Scientist: A methionine in one of the target's loops lies right against the binder. What protein is this?

Colleague: Dimethyladenosine transferase from Actinomycetota, possibly just one domain of it. All structures and binding outcomes here are computed, with nothing measured experimentally.

Scientist: The target sequence is MSENKKQVSVTRIIPADAQRIFDVVADPTLHHVIDGSGSVQGAAGEPRKLGLGDKFSTSMRIVVPYRITNKVLEYEDGRLIAWAHMAGWRWRYEFEPIEDGPDAGSTRVTETFDWSTSVAGPYIEFMKFPKKNLKSMEATLSRLDAFVENTASPL

The starting binder is QHFSRAFRLAYQSLARFLRREAREIGREREAERVIRLVRERASEAEIVEAIRRFAGGDEEREGGALNLLHMVIRHQ

Structure prediction before any mutation:
Amino acid sequence: MSENKKQVSVTRIIPADAQRIFDVVADPTLHHVIDGSGSVQGAAGEPRKLGLGDKFSTSMRIVVPYRITNKVLEYEDGRLIAWAHMAGWRWRYEFEPIEDGPDAGSTRVTETFDWSTSVAGPYIEFMKFPKKNLKSMEATLSRLDAFVENTASPL
Amino acid sequence: QHFSRAFRLAYQSLARFLRREAREIGREREAERVIRLVRERASEAEIVEAIRRFAGGDEEREGGALNLLHMVIRHQ
Repeated sequence: MSENKKQVSVTRIIPADAQRIFDVVADPTLHHVIDGSGSVQGAAGEPRKLGLGDKFSTSMRIVVPYRITNKVLEYEDGRLIAWAHMAGWRWRYEFEPIEDGPDAGSTRVTETFDWSTSVAGPYIEFMKFPKKNLKSMEATLSRLDAFVENTASPL
Repeated sequence: QHFSRAFRLAYQSLARFLRREAREIGREREAERVIRLVRERASEAEIVEAIRRFAGGDEEREGGALNLLHMVIRHQ
């Protein structure tokens, strides 16, 4: 039964090419710009595009600043990227080009929080973080939308 | 109560992670020291240092442990 999925998702149609949006999400130096939670600190370093198995470190702030290392675990260039750290909850982004109808040319972007492999699953569920995360996840997609529109691609 | 339950669940998550990793790298004493320090509510600085010794320079293991520690600290 799919009732034990241990994931939550939000979706937004963004008026940009899927590859353009993917390339923003795949650049860890831009994560602090699009982060809707307020927990991701700025990143140093040069822009780069992540690939399968790549690792990147993100400065986080909740109670005190700390660094977390993520590994890219799911990857299909222009369509899918997901990463997790060793505590095991996973962030997944899916980019579906819309080819027909009134939204043709836009991309359906889905952001998923997946805690199915986390050692902290019982805590996550008790604290109701999946439900609490929905607003920050929607904010992330809204910020992603704004970012790609403000940095207009020459397409 | 709820705050106590939240602490217990966060603490158990950290302990589960540390014990799992300790079995892989042969650092059970270091892991148990971190777990003990958290249970005893030692200073944050002391616990962070113990985690760093446990991780032995492995950034992924250190980051995972620190992330789970921050879940615990929110309920102290």

How do they meet?

Colleague: Binder helices 1 and 4 cover the target's loop around Met86, a strand carrying Thr69, and a helix bearing Tyr123 and Phe126. Each step modifies the best design so far and is compared with it.

Scientist: What does Ala6Phe + His70Leu do?

Colleague: It is predicted to destabilize the complex greatly. In helix 1, Phe6 adds the target's Met127 to its Phe126 contact. In helix 4, Leu70 trades the target's Val64 for Ile62, and binder Glu59 loses its hydrogen bond to target Ser57. Extra hydrophobic bulk apparently isn't enough.

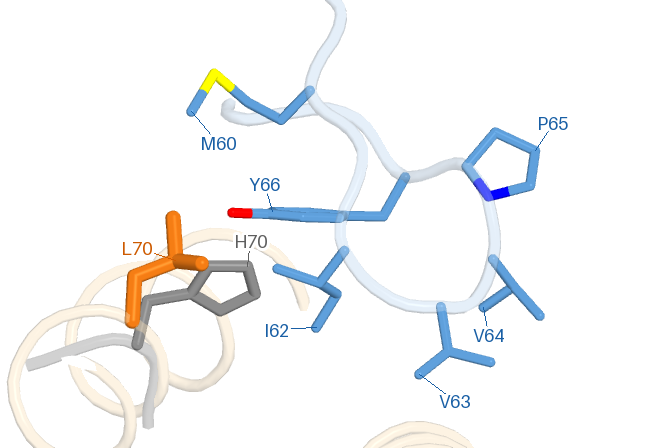
His70Leu near target Ile62, Val64 and Tyr66, with the old side chain gray, the new one orange and target residues blue. These views use one predicted model apiece and draw its polar contacts as dashes; the description keeps to bonds found in a majority of the models.

Scientist: And Leu9Gln + Glu59Met + His70Phe?

Colleague: Again, a large destabilization is predicted. Polar Gln9 gives up the target's Phe126, Met59 cannot make glutamate's hydrogen bonds to target Ser57 and Thr69, and Phe70 keeps only target Tyr66. Any of these losses could matter.

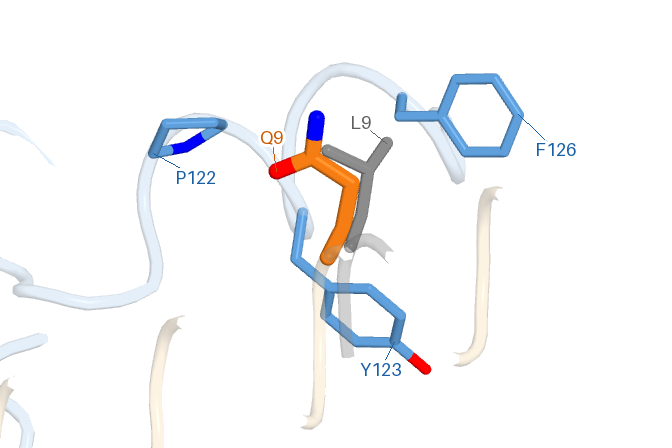
Leu9Gln beside target Pro122, Tyr123 and Phe126.

Scientist: What about Leu9Gly + Glu44Lys?

Colleague: The pair is predicted to destabilize the complex severely. Binder Leu9 rests against the target's Tyr123 and Phe126, whereas glycine only grazes Tyr123. Binder position 44, in helix 3, stays peripheral, so I suspect the lost packing and glycine's poor helix propensity.

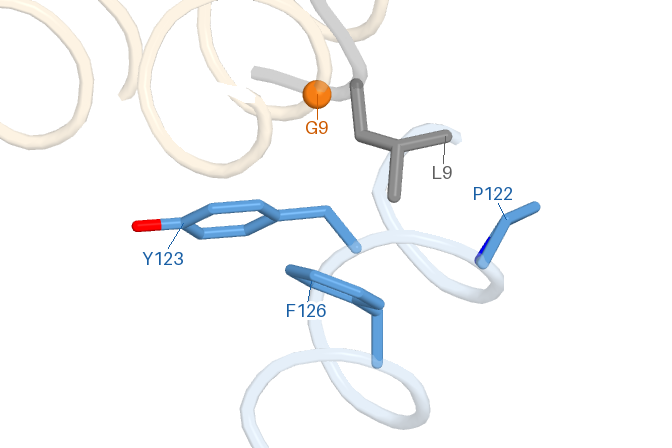
Leu9Gly with target Pro122, Tyr123 and Phe126.

Scientist: How does Ala10Ile + His75Phe fare?

Colleague: The prediction is a far less stable complex. Ile10 meets the target's Tyr123, as alanine does. Phe75 also touches that ring, but loses histidine's hydrogen bond to it and the contact with target Met127. A polar partner may suit the tyrosine's hydroxyl better.

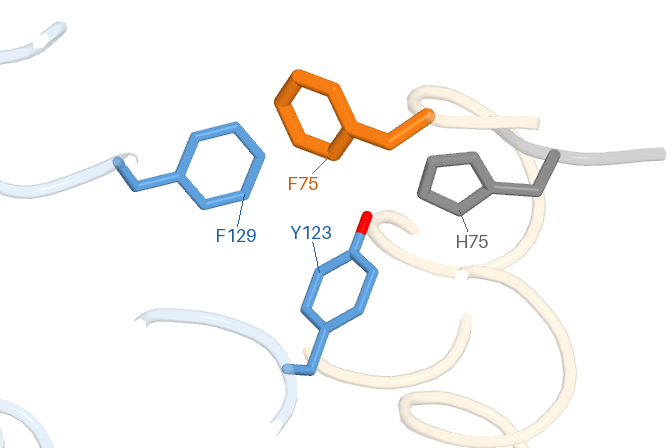
His75Phe near target Tyr123 and Phe129, with the old binder laid onto the new pose.

Scientist: What happens with Glu60Lys + Leu68Phe + Ile73Glu?

Colleague: They are predicted to destabilize the complex. Binder Glu60 forms a salt bridge with target Lys55, and lysine puts like charges together instead, a plausible cost. Phe68 adds target Ala120, while Glu73 makes no lasting contact.

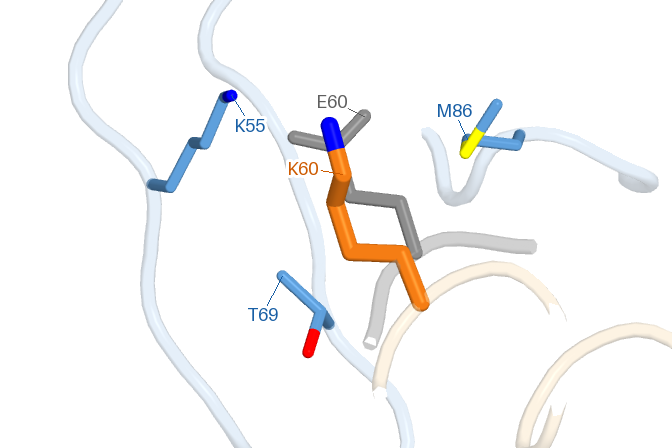
Glu60Lys beside target Lys55, Thr69 and Met86.

Scientist: And Leu9Ile + Arg61Val + Met71Phe?

Colleague: Predicted stability is about unchanged. Ile9 keeps both target aromatics and adds Pro122, Phe71 exchanges target Ala120 for Phe129, and Val61 only brushes target Met86, as arginine does. These hydrophobic swaps seem tolerated, but the starting design stays.

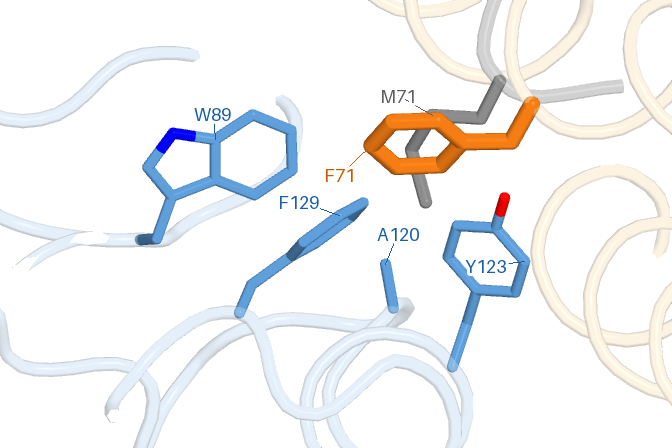
Met71Phe among target Trp89, Ala120, Tyr123 and Phe129.

Scientist: What of Glu59Thr + Arg61His + Gly64Phe?

Colleague: This step is predicted to destabilize the complex. Phe64 gains the target's Ile68, Met86, Ala87 and Trp89, and His61 reaches Met86. However, Thr59 loses glutamate's hydrogen bonds and binder Glu60 loses its salt bridge. Perhaps the large ring displaces its neighbours.

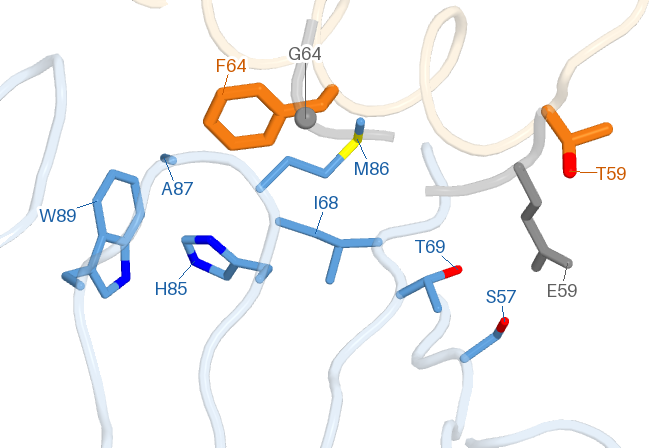
Gly64Phe + Glu59Thr with target Ser57, Ile68, Thr69, Met86 and Trp89.

Scientist: What does Ile35Leu + His70Arg do?

Colleague: It is predicted to stabilize the complex, and becomes the best design so far. Leu35, in helix 2, stays away from the target. Arg70 lies against the target's Ile62 and Tyr66, just as Leu70 did, so contacts don't explain the gain. Arginine's charged tip may help, or leucine may favor the binder's own helix.

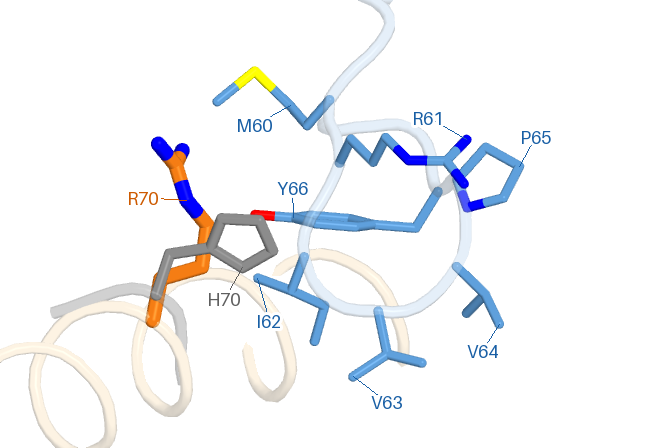
His70Arg near target Ile62, Val64 and Tyr66.

Scientist: And Arg20His + Arg61Tyr + Gly64Asn?

Colleague: The complex is predicted to be about as stable, so these aren't kept. Asn64 hydrogen-bonds to the target's His85 and the backbone of Met86 and Ala87, and Tyr61 leans on Met86. But His20, in helix 1, loses arginine's bond to that backbone. Gains and losses may cancel.

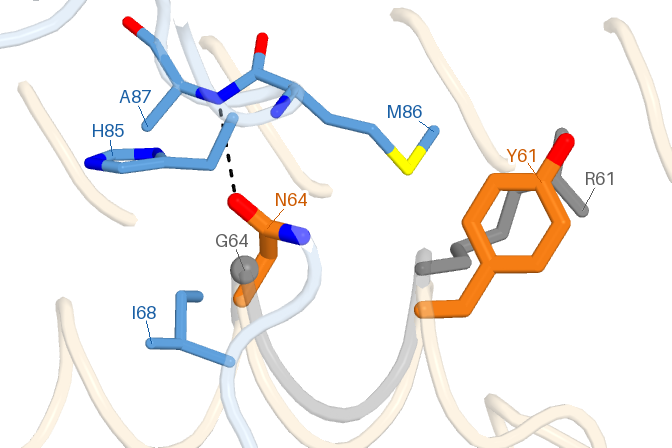
Gly64Asn + Arg61Tyr beside target Ile68, His85, Met86 and Ala87.

Scientist: How about Ala6Gly + Gly64Ser + Asn67Leu?

Colleague: Together they are predicted to stabilize the complex, and they carry forward. Ser64 offers a hydroxyl to the target's Met86 backbone. Leu67 gives up a hydrogen bond to target Tyr66 but nestles among Tyr66, Ile68, His85 and Trp89, a largely aromatic patch that should suit leucine. Gly6 loosens its contact with target Phe126. No substitution can be credited alone.

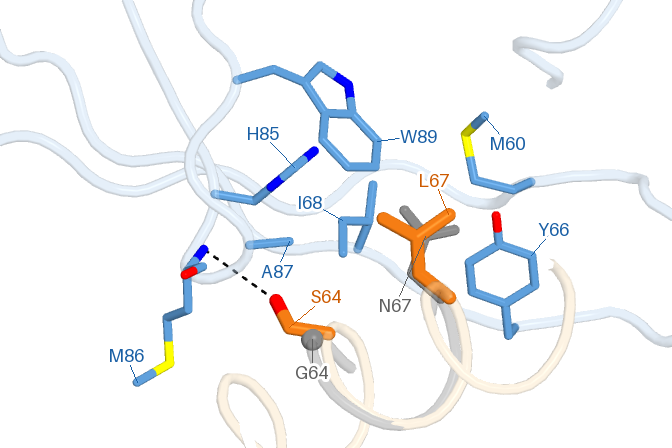
Asn67Leu + Gly64Ser with target Tyr66, Ile68, His85, Met86 and Trp89.

Scientist: What follows from Gly6Pro + Phe17His + Glu60Asn?

Colleague: A sharp destabilization is predicted. Pro6 touches target Phe126, but proline can distort a helix. His17 stays on target Met86, though it is more polar than phenylalanine, and Asn60 loses the salt bridge. Binder Arg20 and Ser64 both let go of the Met86 backbone.

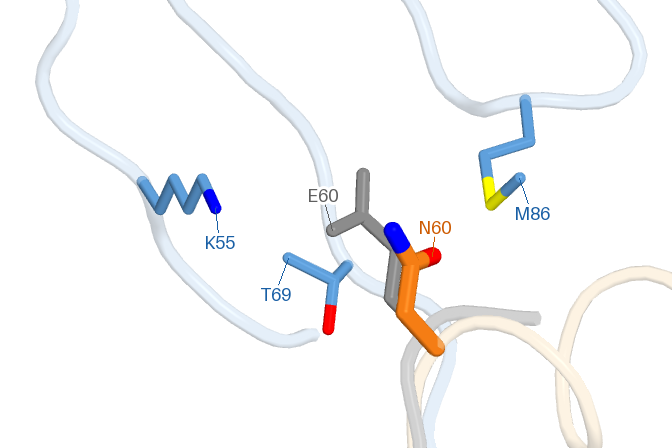
Glu60Asn near target Lys55, Thr69 and Met86.

Scientist: And Ser13Asn + Glu21Met?

Colleague: These helix 1 substitutions are predicted to destabilize the complex greatly. Asn13 still meets target Ala120, and Met21 still meets target Met86. Yet binder Arg20 and Ser64 again lose their backbone bonds, suggesting that the fit against the loop shifts.

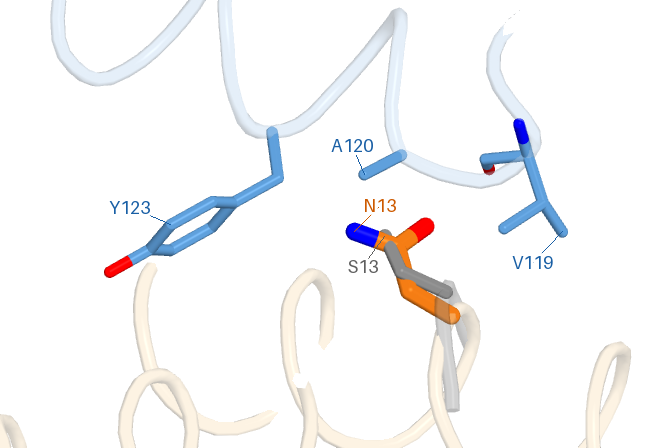
Ser13Asn beside target Val119, Ala120 and Tyr123.

Scientist: What about Leu9Met + Ser64Asn + Arg70Leu?

Colleague: The complex is predicted to be much less stable. Met9 adds target Pro122, Asn64 adds hydrogen bonds to target His85 and the Ala87 backbone, and Leu70 trades target Val64 for Ile62 and Tyr66. These contacts don't explain the drop, though both steps with Leu70 fare badly.

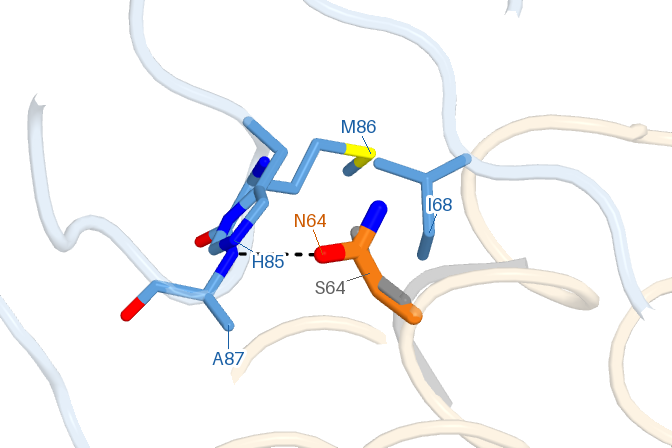
Ser64Asn with target Ile68, His85, Met86 and Ala87.

Scientist: How does Arg5Ala + Glu60Val do?

Colleague: Destabilization is the prediction. Ala5 retains target Phe126. Val60 keeps target Thr69 and Met86 but gains nothing to replace the Lys55 salt bridge, perhaps because it is too short. Binder Ser64 also loses its backbone bond.

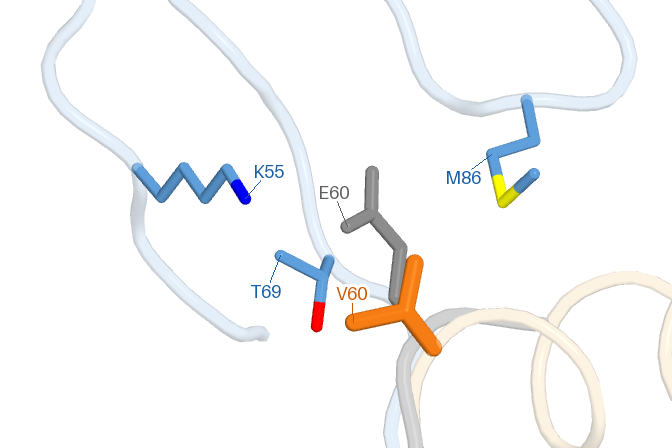
Glu60Val near target Lys55, Thr69 and Met86.

Scientist: And Ala10Gly + Ser13Glu + Glu60Met?

Colleague: They are predicted to destabilize the complex heavily, and the binder's placement is too uncertain to read contacts. Glycine removes the methyl group facing target Tyr123, and Glu13 brings bulk and charge to a position facing target Ala120. Either could hurt, but that is conjecture.

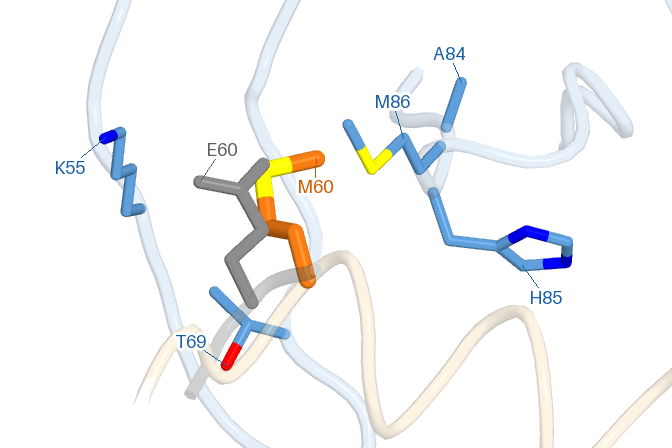
Glu60Met with target Lys55, Thr69, His85 and Met86.

Scientist: What happens with Glu60Tyr + Ser64Lys + Arg70Tyr?

Colleague: Here too a large destabilization is predicted, with no reliable binding arrangement. Tyr60 cannot form the salt bridge, and Lys64 is much longer than the serine beside the target's Met86 loop, but the cause remains unclear.

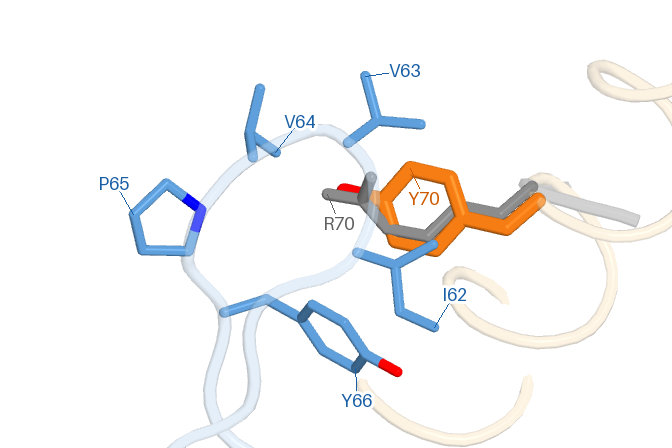
Arg70Tyr near target Ile62, Val64 and Tyr66.

Scientist: What does Arg5Lys + Glu60Met + Gly63Ser do?

Colleague: This combination is predicted to stabilize the complex and becomes the best design so far. Met60 gives up the salt bridge but spreads across the target's Lys55, Thr69, Asn70, Lys71, His85 and Met86. Ser63, in helix 4, touches target Ile68 and hydrogen-bonds to the Thr69 backbone, while Lys5 keeps target Phe126. Glu60Met also appears in a heavily destabilizing step, so its companions evidently matter.

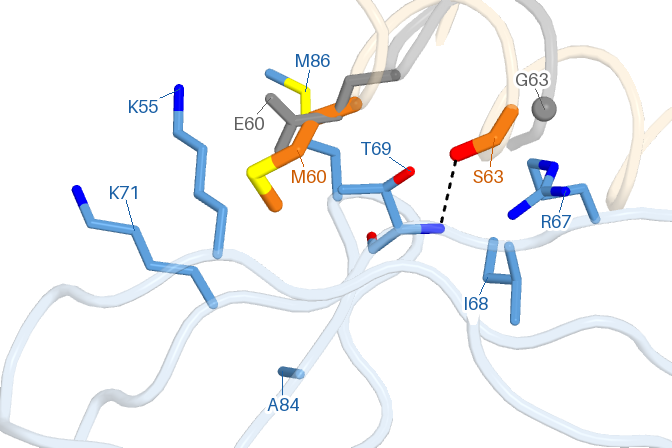
Glu60Met + Gly63Ser with target Lys55, Ile68, Thr69, Lys71 and Met86.

Scientist: And Arg20Met + Met60Ile + Ser64Ala?

Colleague: A major destabilization of the complex is predicted. Neither Met20 nor Ala64 has a side chain that can donate a hydrogen bond to the target's Met86 backbone. Shorter, branched Ile60 loses target Asn70, Lys71 and His85.

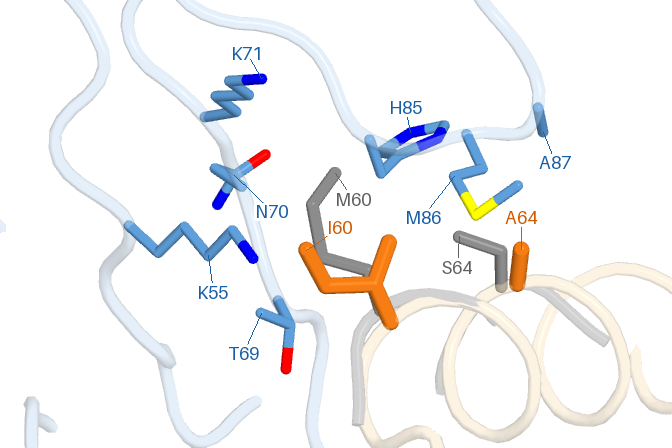
Met60Ile + Ser64Ala near target Thr69, Asn70, Lys71, His85 and Met86.

Scientist: What about Arg20Met + Glu21Met + Arg61His?

Colleague: They are predicted to destabilize the complex, though less severely. Met21 and His61 both touch target Met86, but Met20 again forfeits the backbone bond and only skims target Val119. Added packing doesn't seem to replace that bond.

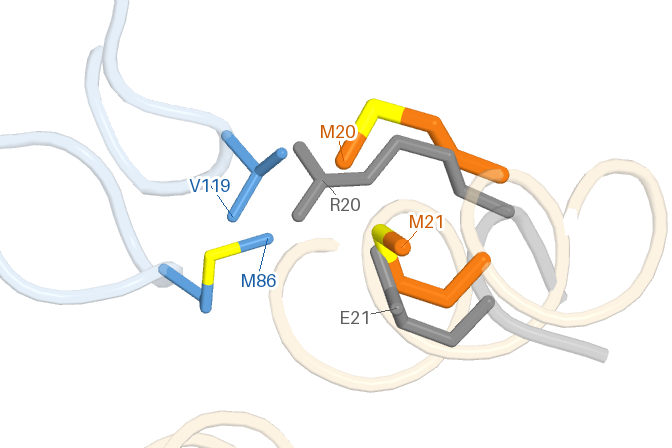
Arg20Met + Glu21Met beside target Met86 and Val119.

Scientist: Which design is best overall?

Colleague: The one carrying Arg5Lys + Ala6Gly + Ile35Leu + Glu60Met + Gly63Ser + Gly64Ser + Asn67Leu + His70Arg. Its interface is confidently modelled, and its complex is predicted to be far more stable than the starting one.

Its sequence is QHFSKGFRLAYQSLARFLRREAREIGREREAERVLRLVRERASEAEIVEAIRRFAGGDEMRESSALLLLRMVIRHQ

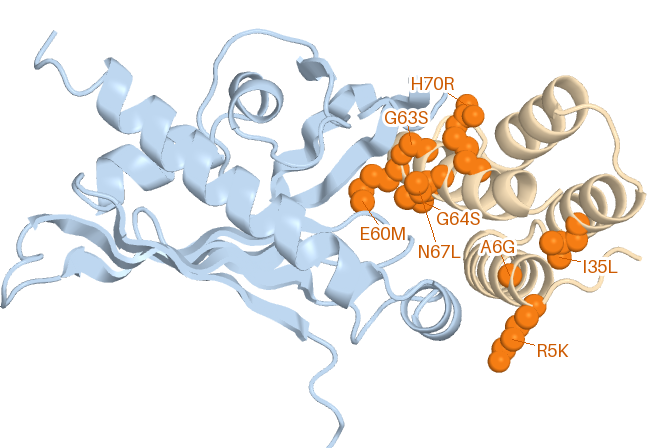
The whole final complex, with the target pale blue, the binder pale orange and side chains that differ from the start as orange spheres.

Scientist: So what does this target want from a binder?

Colleague: The predictions favor hydrophobic packing combined with hydrogen bonds to the target's backbone. Binder Arg20 and Ser64 bond to the backbone of target Met86, Ser63 to that of Thr69, and Arg16 to that of Val119. Binder Phe17 and a long, flexible Met60 cover target Met86, and Leu67 fills the patch by target Tyr66 and Trp89, with Arg70 alongside.

Around target Tyr123, they favor leucine or isoleucine at binder position 9, small Ala10 and Ser13, a hydrophobic residue at 71, and His75 with its hydrogen bond.

They disfavor designs with glycine or glutamine at binder position 9, methionine at 20, lysine or shorter uncharged residues at 60, bulky residues at 64, or leucine or larger aromatics at 70. Since the substitutions come in groups, each preference is an inference.